The target is a LytR/AlgR family response regulator transcription factor from an uncultured Acetatifactor species.

Target sequence: MDYRIAVCDDEQIFIDRIRQILLDCEIRGFMDSRQLLQAVEAGERYDVIFLDIAMPGLDGIGLAREIRETDEDVVIVFVTSRTL

Starting nanobody, numbered sequentially along the chain: QVQLAETGGGLVQPGGARTLSCAASESISSAVIMGWYRQAPGKPRELVAEITKRGHTYYGDSLKGRFTISRDNAANTVNLQMNNLAPEDTALYYCNAGYSRGKEAEEYWGQGTQVTVSS

This is the structural model for those sequences.
């Protein structure tokens, strides 16, 4: 069974770290919250979405709110905004 | 195929106000997200404001509540009300619209409208 995972963070280093943790998963990274929202609105569905909370404009909380309008089932995991 | 046309730019005095308007050649009611960006000479383009098709609004960090984005589905426009303008707001302002058609996200940009705040 192939799980679809998205990671949205405005910093590439955090996307890369999640990829390192989840080496056996197919992960789609988004540095722009708007592009993840467009993908979901186009009918793309993910099993799990990792959202950084601190993003400019449409932040992780706002993005989760927008996604839930069209997908009640996806697992949304918020990650803390930390350097390293 | 979506064409975006910005209007409302020009020269404005410090402390002044101005409304920018973005007209779209297709219905904005189906746009996933629309927004305004700006670019001052020698600087990267930055987010000013965005509005989703559900009417939720989000703003760039540097605006201090001076700008308001709104959509008018009947006029087919997205508007940016700018208040208390300062010289640092001088920039080329771009409208952007994100649509979701078929399998691909589609992104469209206007040509921009210049706002110049005199010092």

All structures and binding outcomes here are computed predictions, with no measurement behind them.

## Variant 1

Predicted binding after His56Ile + Glu106Tyr is reduced. In the binder's CDR2, His56 hydrogen-bonds to and rests against target Arg65 and Glu66, whereas isoleucine only grazes Glu66. Two neighboring links, binder Arg54 to target Glu41 and binder Tyr58 to target Glu66, also disappear. Position 106 in CDR3 keeps its backbone hydrogen bond to target Gln38, so His56Ile is the likelier cause.

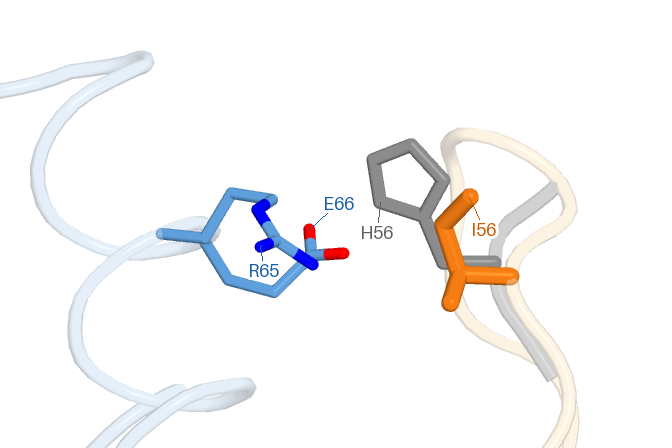
His56Ile beside target Arg65 and Glu66, with the old side chain in gray, the new one in orange and target residues in blue. Throughout, dashed lines are the polar contacts of just the one model drawn; some don't hold up in repeat predictions, and the text doesn't count them.

## Variant 2

The binder bearing Arg54Lys + Tyr58Asp is predicted to hold the target far less well than the starting design. Arg54 forms a salt bridge with target Glu41, while Tyr58 lies against target Gly57, Leu58 and Gly62 and hydrogen-bonds to Glu66. The variant has no reliable placement. Lysine preserves the positive charge, but aspartate removes a ring and could repel Glu66, making it the more suspect replacement.

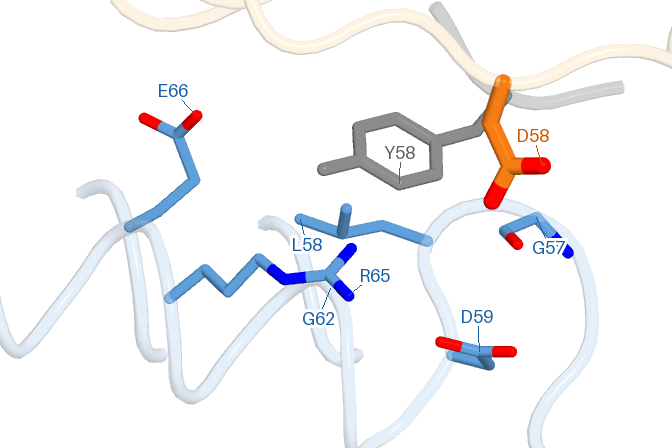
Tyr58Asp with target Gly57, Leu58, Gly62 and Glu66.

## Variant 3

In terms of predicted binding, Tyr58His is a large step backward, again without a dependable pose. Histidine's smaller ring probably cannot both cover the target's Gly57–Leu58 loop and reach Glu66 as tyrosine does.

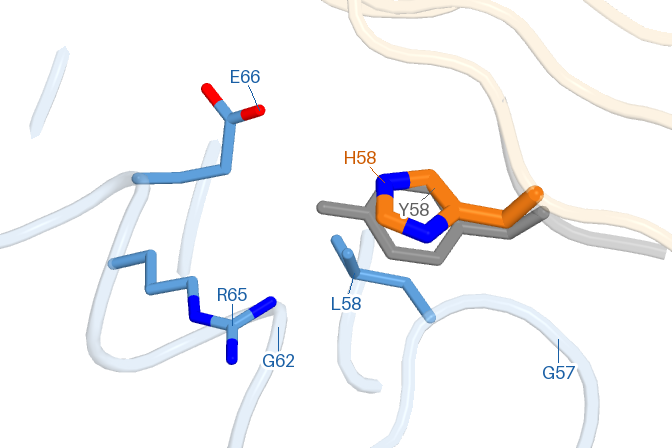
Tyr58His with target Gly57, Leu58, Gly62 and Glu66.

## Variant 4

Computed binding after Arg54Gly + Tyr99Met is essentially unchanged. Binder Arg54 and Lys53 both lose their salt bridges to target Glu41, and binder His56 loses its hydrogen bond to target Arg65, which suggests these links contribute little. In CDR3, Met99 makes the same backbone bond to target Gln38 as tyrosine.

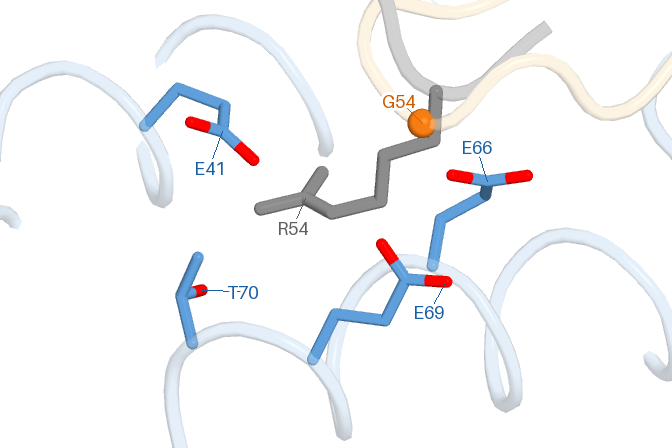
Arg54Gly with target Glu41, Glu66 and Glu69.

## Variant 5

The binder bearing Arg54His is predicted to bind better and becomes the working design. Histidine gives up the salt bridge to target Glu41 for a hydrogen bond to Glu66, while staying against Glu69. Nearby, binder Lys53 settles against target Glu41, His56 against Glu69, and Tyr58 bonds to the backbone of Gly62. The compact polar ring seems to seat CDR2 more closely on the helix carrying Glu66.

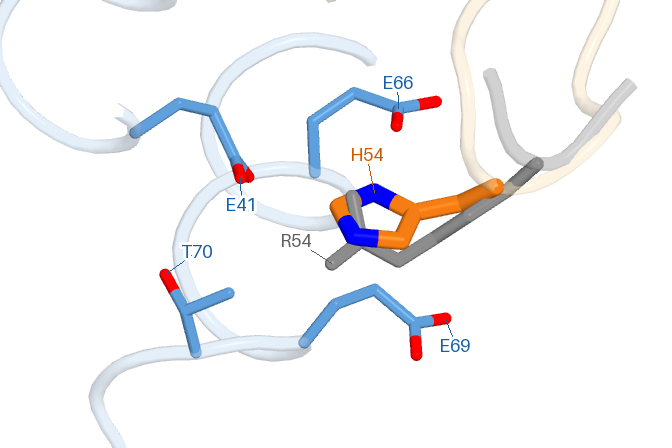
Arg54His with target Glu41, Glu66 and Glu69.

## Variant 6

For predicted binding, Ser100Val is neither a gain nor a loss, and is not retained. This CDR3 serine hydrogen-bonds to the backbone of target Gln38 and touches Ala42. Valine leans on both, apparently trading a polar bond for packing of similar worth.

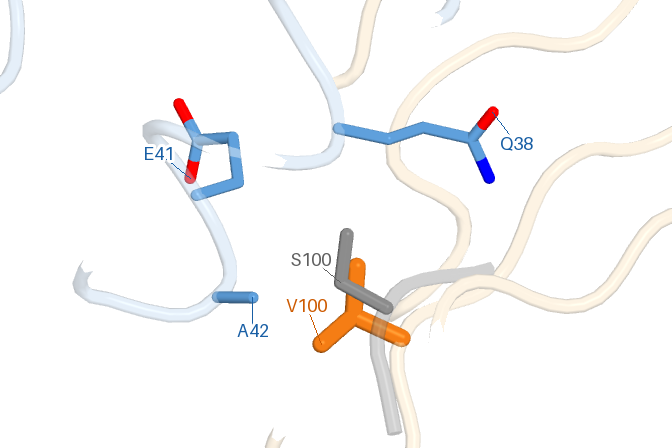
Ser100Val with target Gln38, Glu41 and Ala42.

## Variant 7

Modelled binding after Val32Leu + Gly102Ser is reduced. In CDR1, leucine meets the same target residues as valine: Leu37, Gln38 and Glu41. Position 102 in CDR3 stays peripheral, but binder Ala105 loses contact with target Gln38. Extra bulk may shift the loops, though the contacts do not single out either replacement.

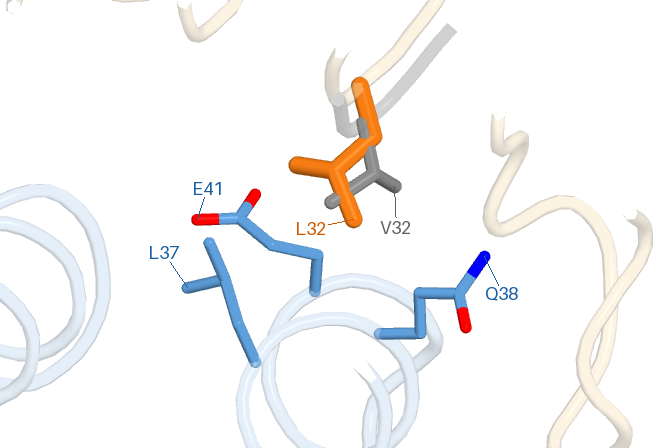
Val32Leu with target Leu37, Gln38 and Glu41.

## Variant 8

The binder bearing His56Ile alone is predicted to bind far worse than the working design. His56 now lies against target Arg65, Glu66 and Glu69 and hydrogen-bonds to Glu66. With isoleucine, no convincing pose emerges. As variant 1 suggested, a branched hydrocarbon appears ill suited to this charged surface.

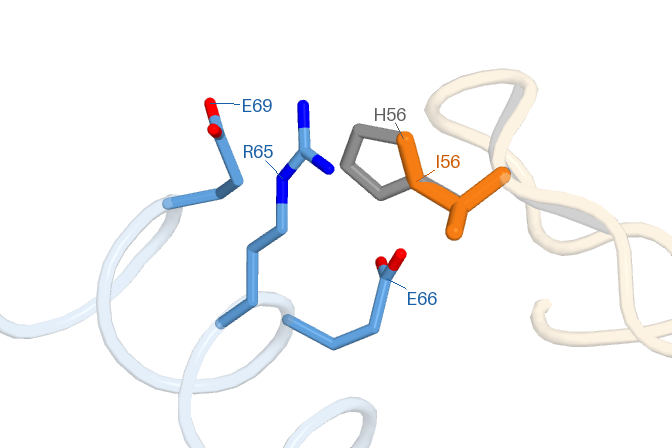
His56Ile with target Arg65, Glu66 and Glu69.

## Variant 9

In predicted binding, Tyr99Leu neither advances nor sets back the working design, which stays as it is. The bond from this position to target Gln38 comes from the backbone, so leucine can supply it as tyrosine and methionine do.

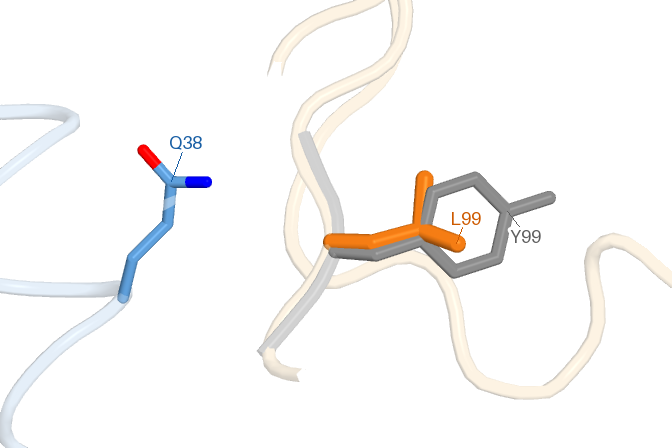
Tyr99Leu with target Gln38.

## Variant 10

Predicted binding after Thr52His + Tyr58Arg is sharply reduced. Both original CDR2 residues touch and hydrogen-bond to target Glu66, and the variant cannot be placed reliably. Histidine may crowd the threonine site, and arginine, although complementary to glutamate, lacks tyrosine's aromatic ring. Their effects cannot be separated here.

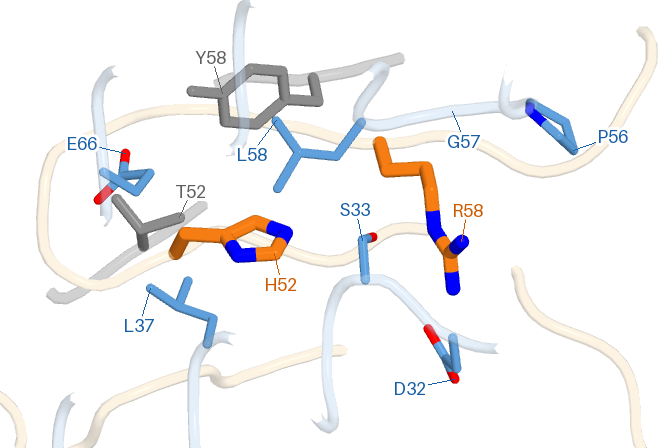
Thr52His + Tyr58Arg with target Leu37, Gly57, Leu58 and Glu66.

## Variant 11

The binder bearing Gly102Phe + Glu106Ser is expected to bind about as well as the working design, and neither replacement is kept. Gly102 only brushes target Ala42, and phenylalanine finds no lasting partner. Ser106 preserves the backbone bond to target Gln38. Neither side chain appears to matter much.

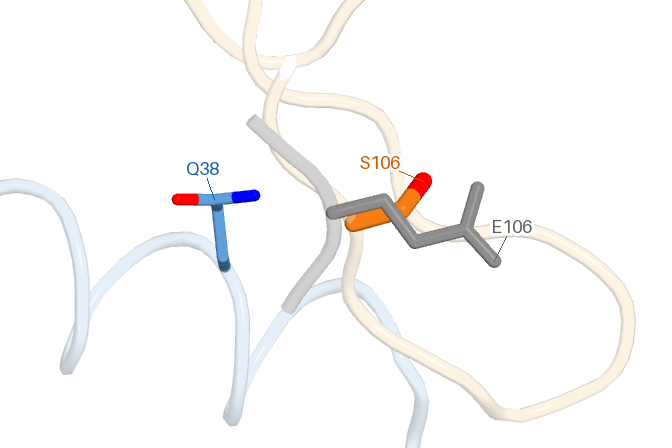
Glu106Ser with target Gln38.

## Variant 12

For computed binding, Val32Asn is a step backward. Asparagine still meets target Gln38 and Glu41 but loses Leu37, and binder Glu106 no longer bonds to Gln38. A polar amide is probably a poorer partner than valine for the target's hydrophobic leucine.

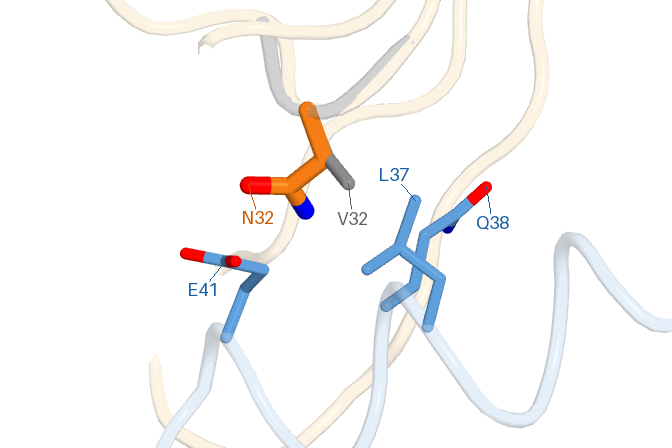
Val32Asn with target Leu37, Gln38 and Glu41.

## Variant 13

Predicted binding after Gly98His + Ser100Val is improved, and both replacements enter the working design. Gly98 in CDR3 scarcely reaches target Gln38, whereas histidine lies against Arg34 and Gln38 and hydrogen-bonds to the latter. Val100 packs as in variant 6, where it was neutral alone, so histidine probably supplies the gain. This comes despite binder Asn96 and Glu107 losing their polar links to target Arg34.

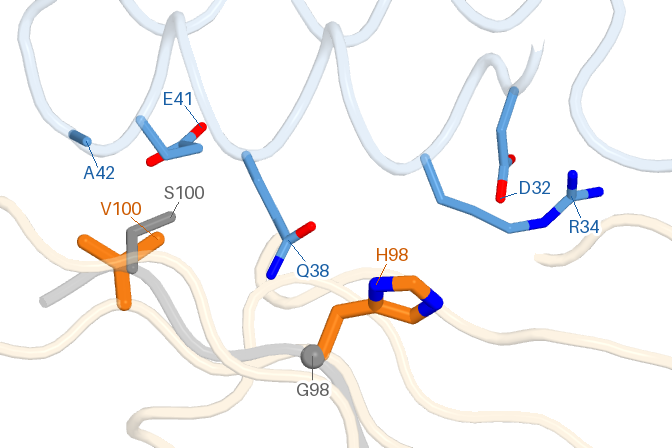
Gly98His + Ser100Val with target Arg34, Gln38 and Ala42.

## Variant 14

The binder bearing Glu50Trp is predicted to bind far worse than the working design. Glu50 in CDR2 now forms a salt bridge with target Arg34 as well as a hydrogen bond to the backbone of Leu58. The variant yields no trustworthy pose, plausibly because the bulky, uncharged indole cannot reproduce this pair of links.

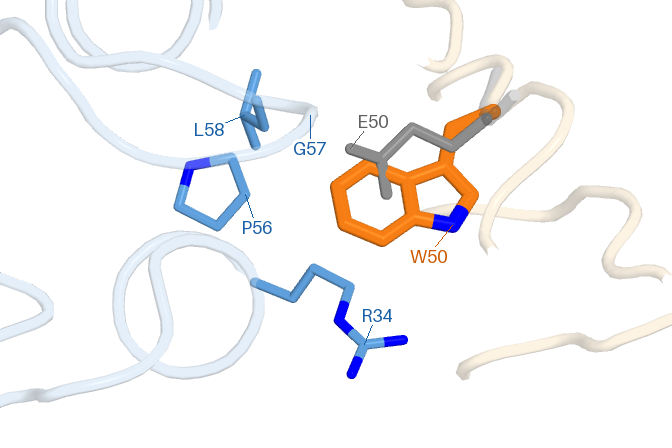
Glu50Trp with target Arg34, Gly57 and Leu58.

## Variant 15

In terms of modelled binding, Glu50Asp is a setback. Aspartate keeps the salt bridge, and binder framework residue Tyr37 gains packing against target Arg34, but the bond to target Leu58 is lost. One methylene shorter, aspartate apparently cannot reach both partners.

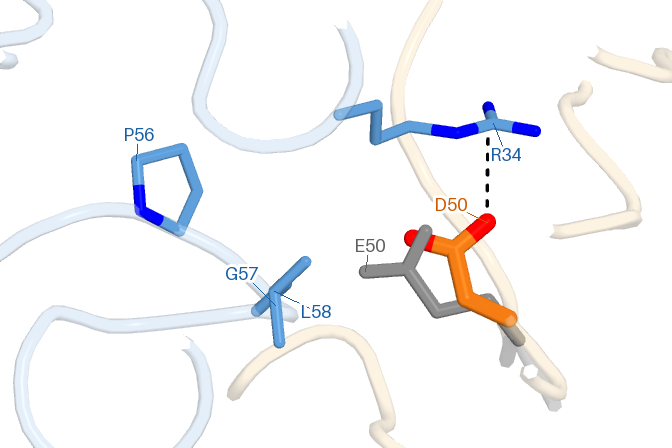
Glu50Asp with target Arg34, Gly57 and Leu58.

## Variant 16

Computed binding after Glu50Lys + Tyr99Leu is greatly reduced, and the complex has no reliable pose. Tyr99Leu was neutral in an earlier background, which points to Glu50Lys. Reversing the charge would turn attraction to target Arg34 into repulsion.

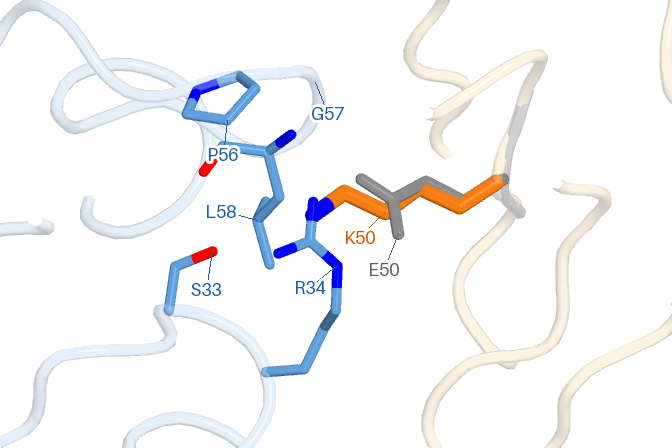
Glu50Lys, laid onto the earlier design's pose, with target Arg34, Gly57 and Leu58.

## Variant 17

The binder bearing His98Leu is predicted to bind less well than the working design. Leucine still rests on target Arg34 and Gln38 but cannot hydrogen-bond through its side chain, and binder Tyr99 and Glu106 also lose their backbone bonds to Gln38. Binder Asn96 and Glu107 regain target Arg34 while Glu50 loses it. Filling the space seems insufficient without histidine's polar ring.

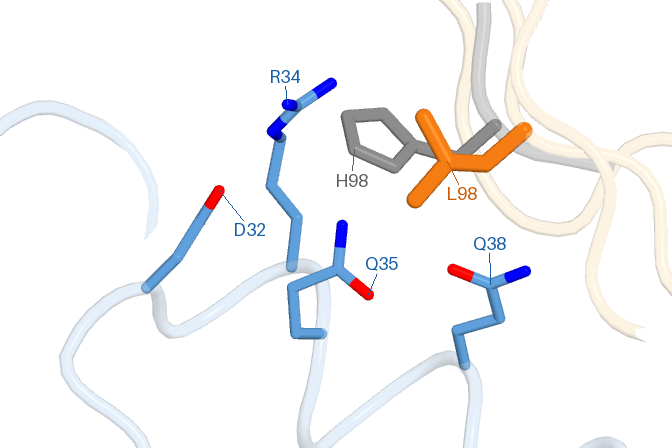
His98Leu with target Arg34 and Gln38.

## Variant 18

For predicted binding, Thr52Val + Ala105Val is a step backward. Val52 resembles threonine in shape and still touches target Glu66, but lacks the hydroxyl that bonds to it. Binder His56 also loses target Glu69, and binder Tyr58 its bond to target Gly62. Val105 keeps alanine's contact with target Gln38, so the missing hydroxyl is the likelier cause, though it is not tested alone.

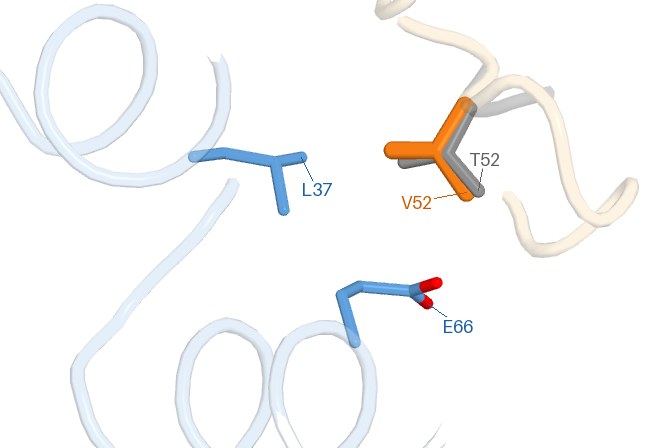
Thr52Val with target Leu37 and Glu66.

## What the predictions favor

The best design is variant 13, carrying Arg54His + Gly98His + Ser100Val. It is predicted to bind far better than the starting nanobody, with moderate confidence in the modelled interface.

Final sequence: QVQLAETGGGLVQPGGARTLSCAASESISSAVIMGWYRQAPGKPRELVAEITKHGHTYYGDSLKGRFTISRDNAANTVNLQMNNLAPEDTALYYCNAHYVRGKEAEEYWGQGTQVTVSS

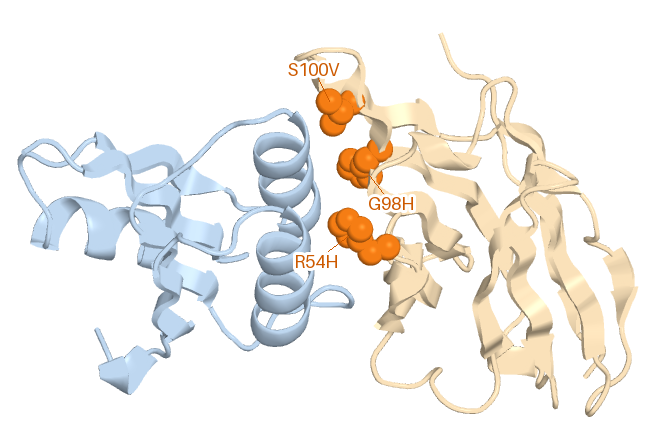
The final complex, with the target in pale blue, the binder in pale orange and side chains that differ from the start as orange spheres.

The predictions favor a binder that surrounds target Glu66 with hydrogen-bonding side chains: threonine at binder position 52, histidines at 54 and 56, and tyrosine at 58, whose ring also covers the target's Gly57–Leu58 loop. Glutamate at binder position 50 has the charge and length to join target Arg34 to the Leu58 backbone. Along the helix bearing target Arg34, Leu37 and Gln38, the preferred partners are a small hydrophobic valine at binder position 32 and a histidine at 98 that both packs and hydrogen-bonds.

Binder positions 99 and 106 act through their backbones and appear tolerant, as does the peripheral position 102, while 100 accepts serine or valine. Salt bridges to target Glu41 seem less valuable than the network around Glu66. The predictions disfavor replacing Tyr58, changing the length or charge of Glu50, making position 32 polar, and putting purely hydrocarbon side chains at 56, 98 and probably 52.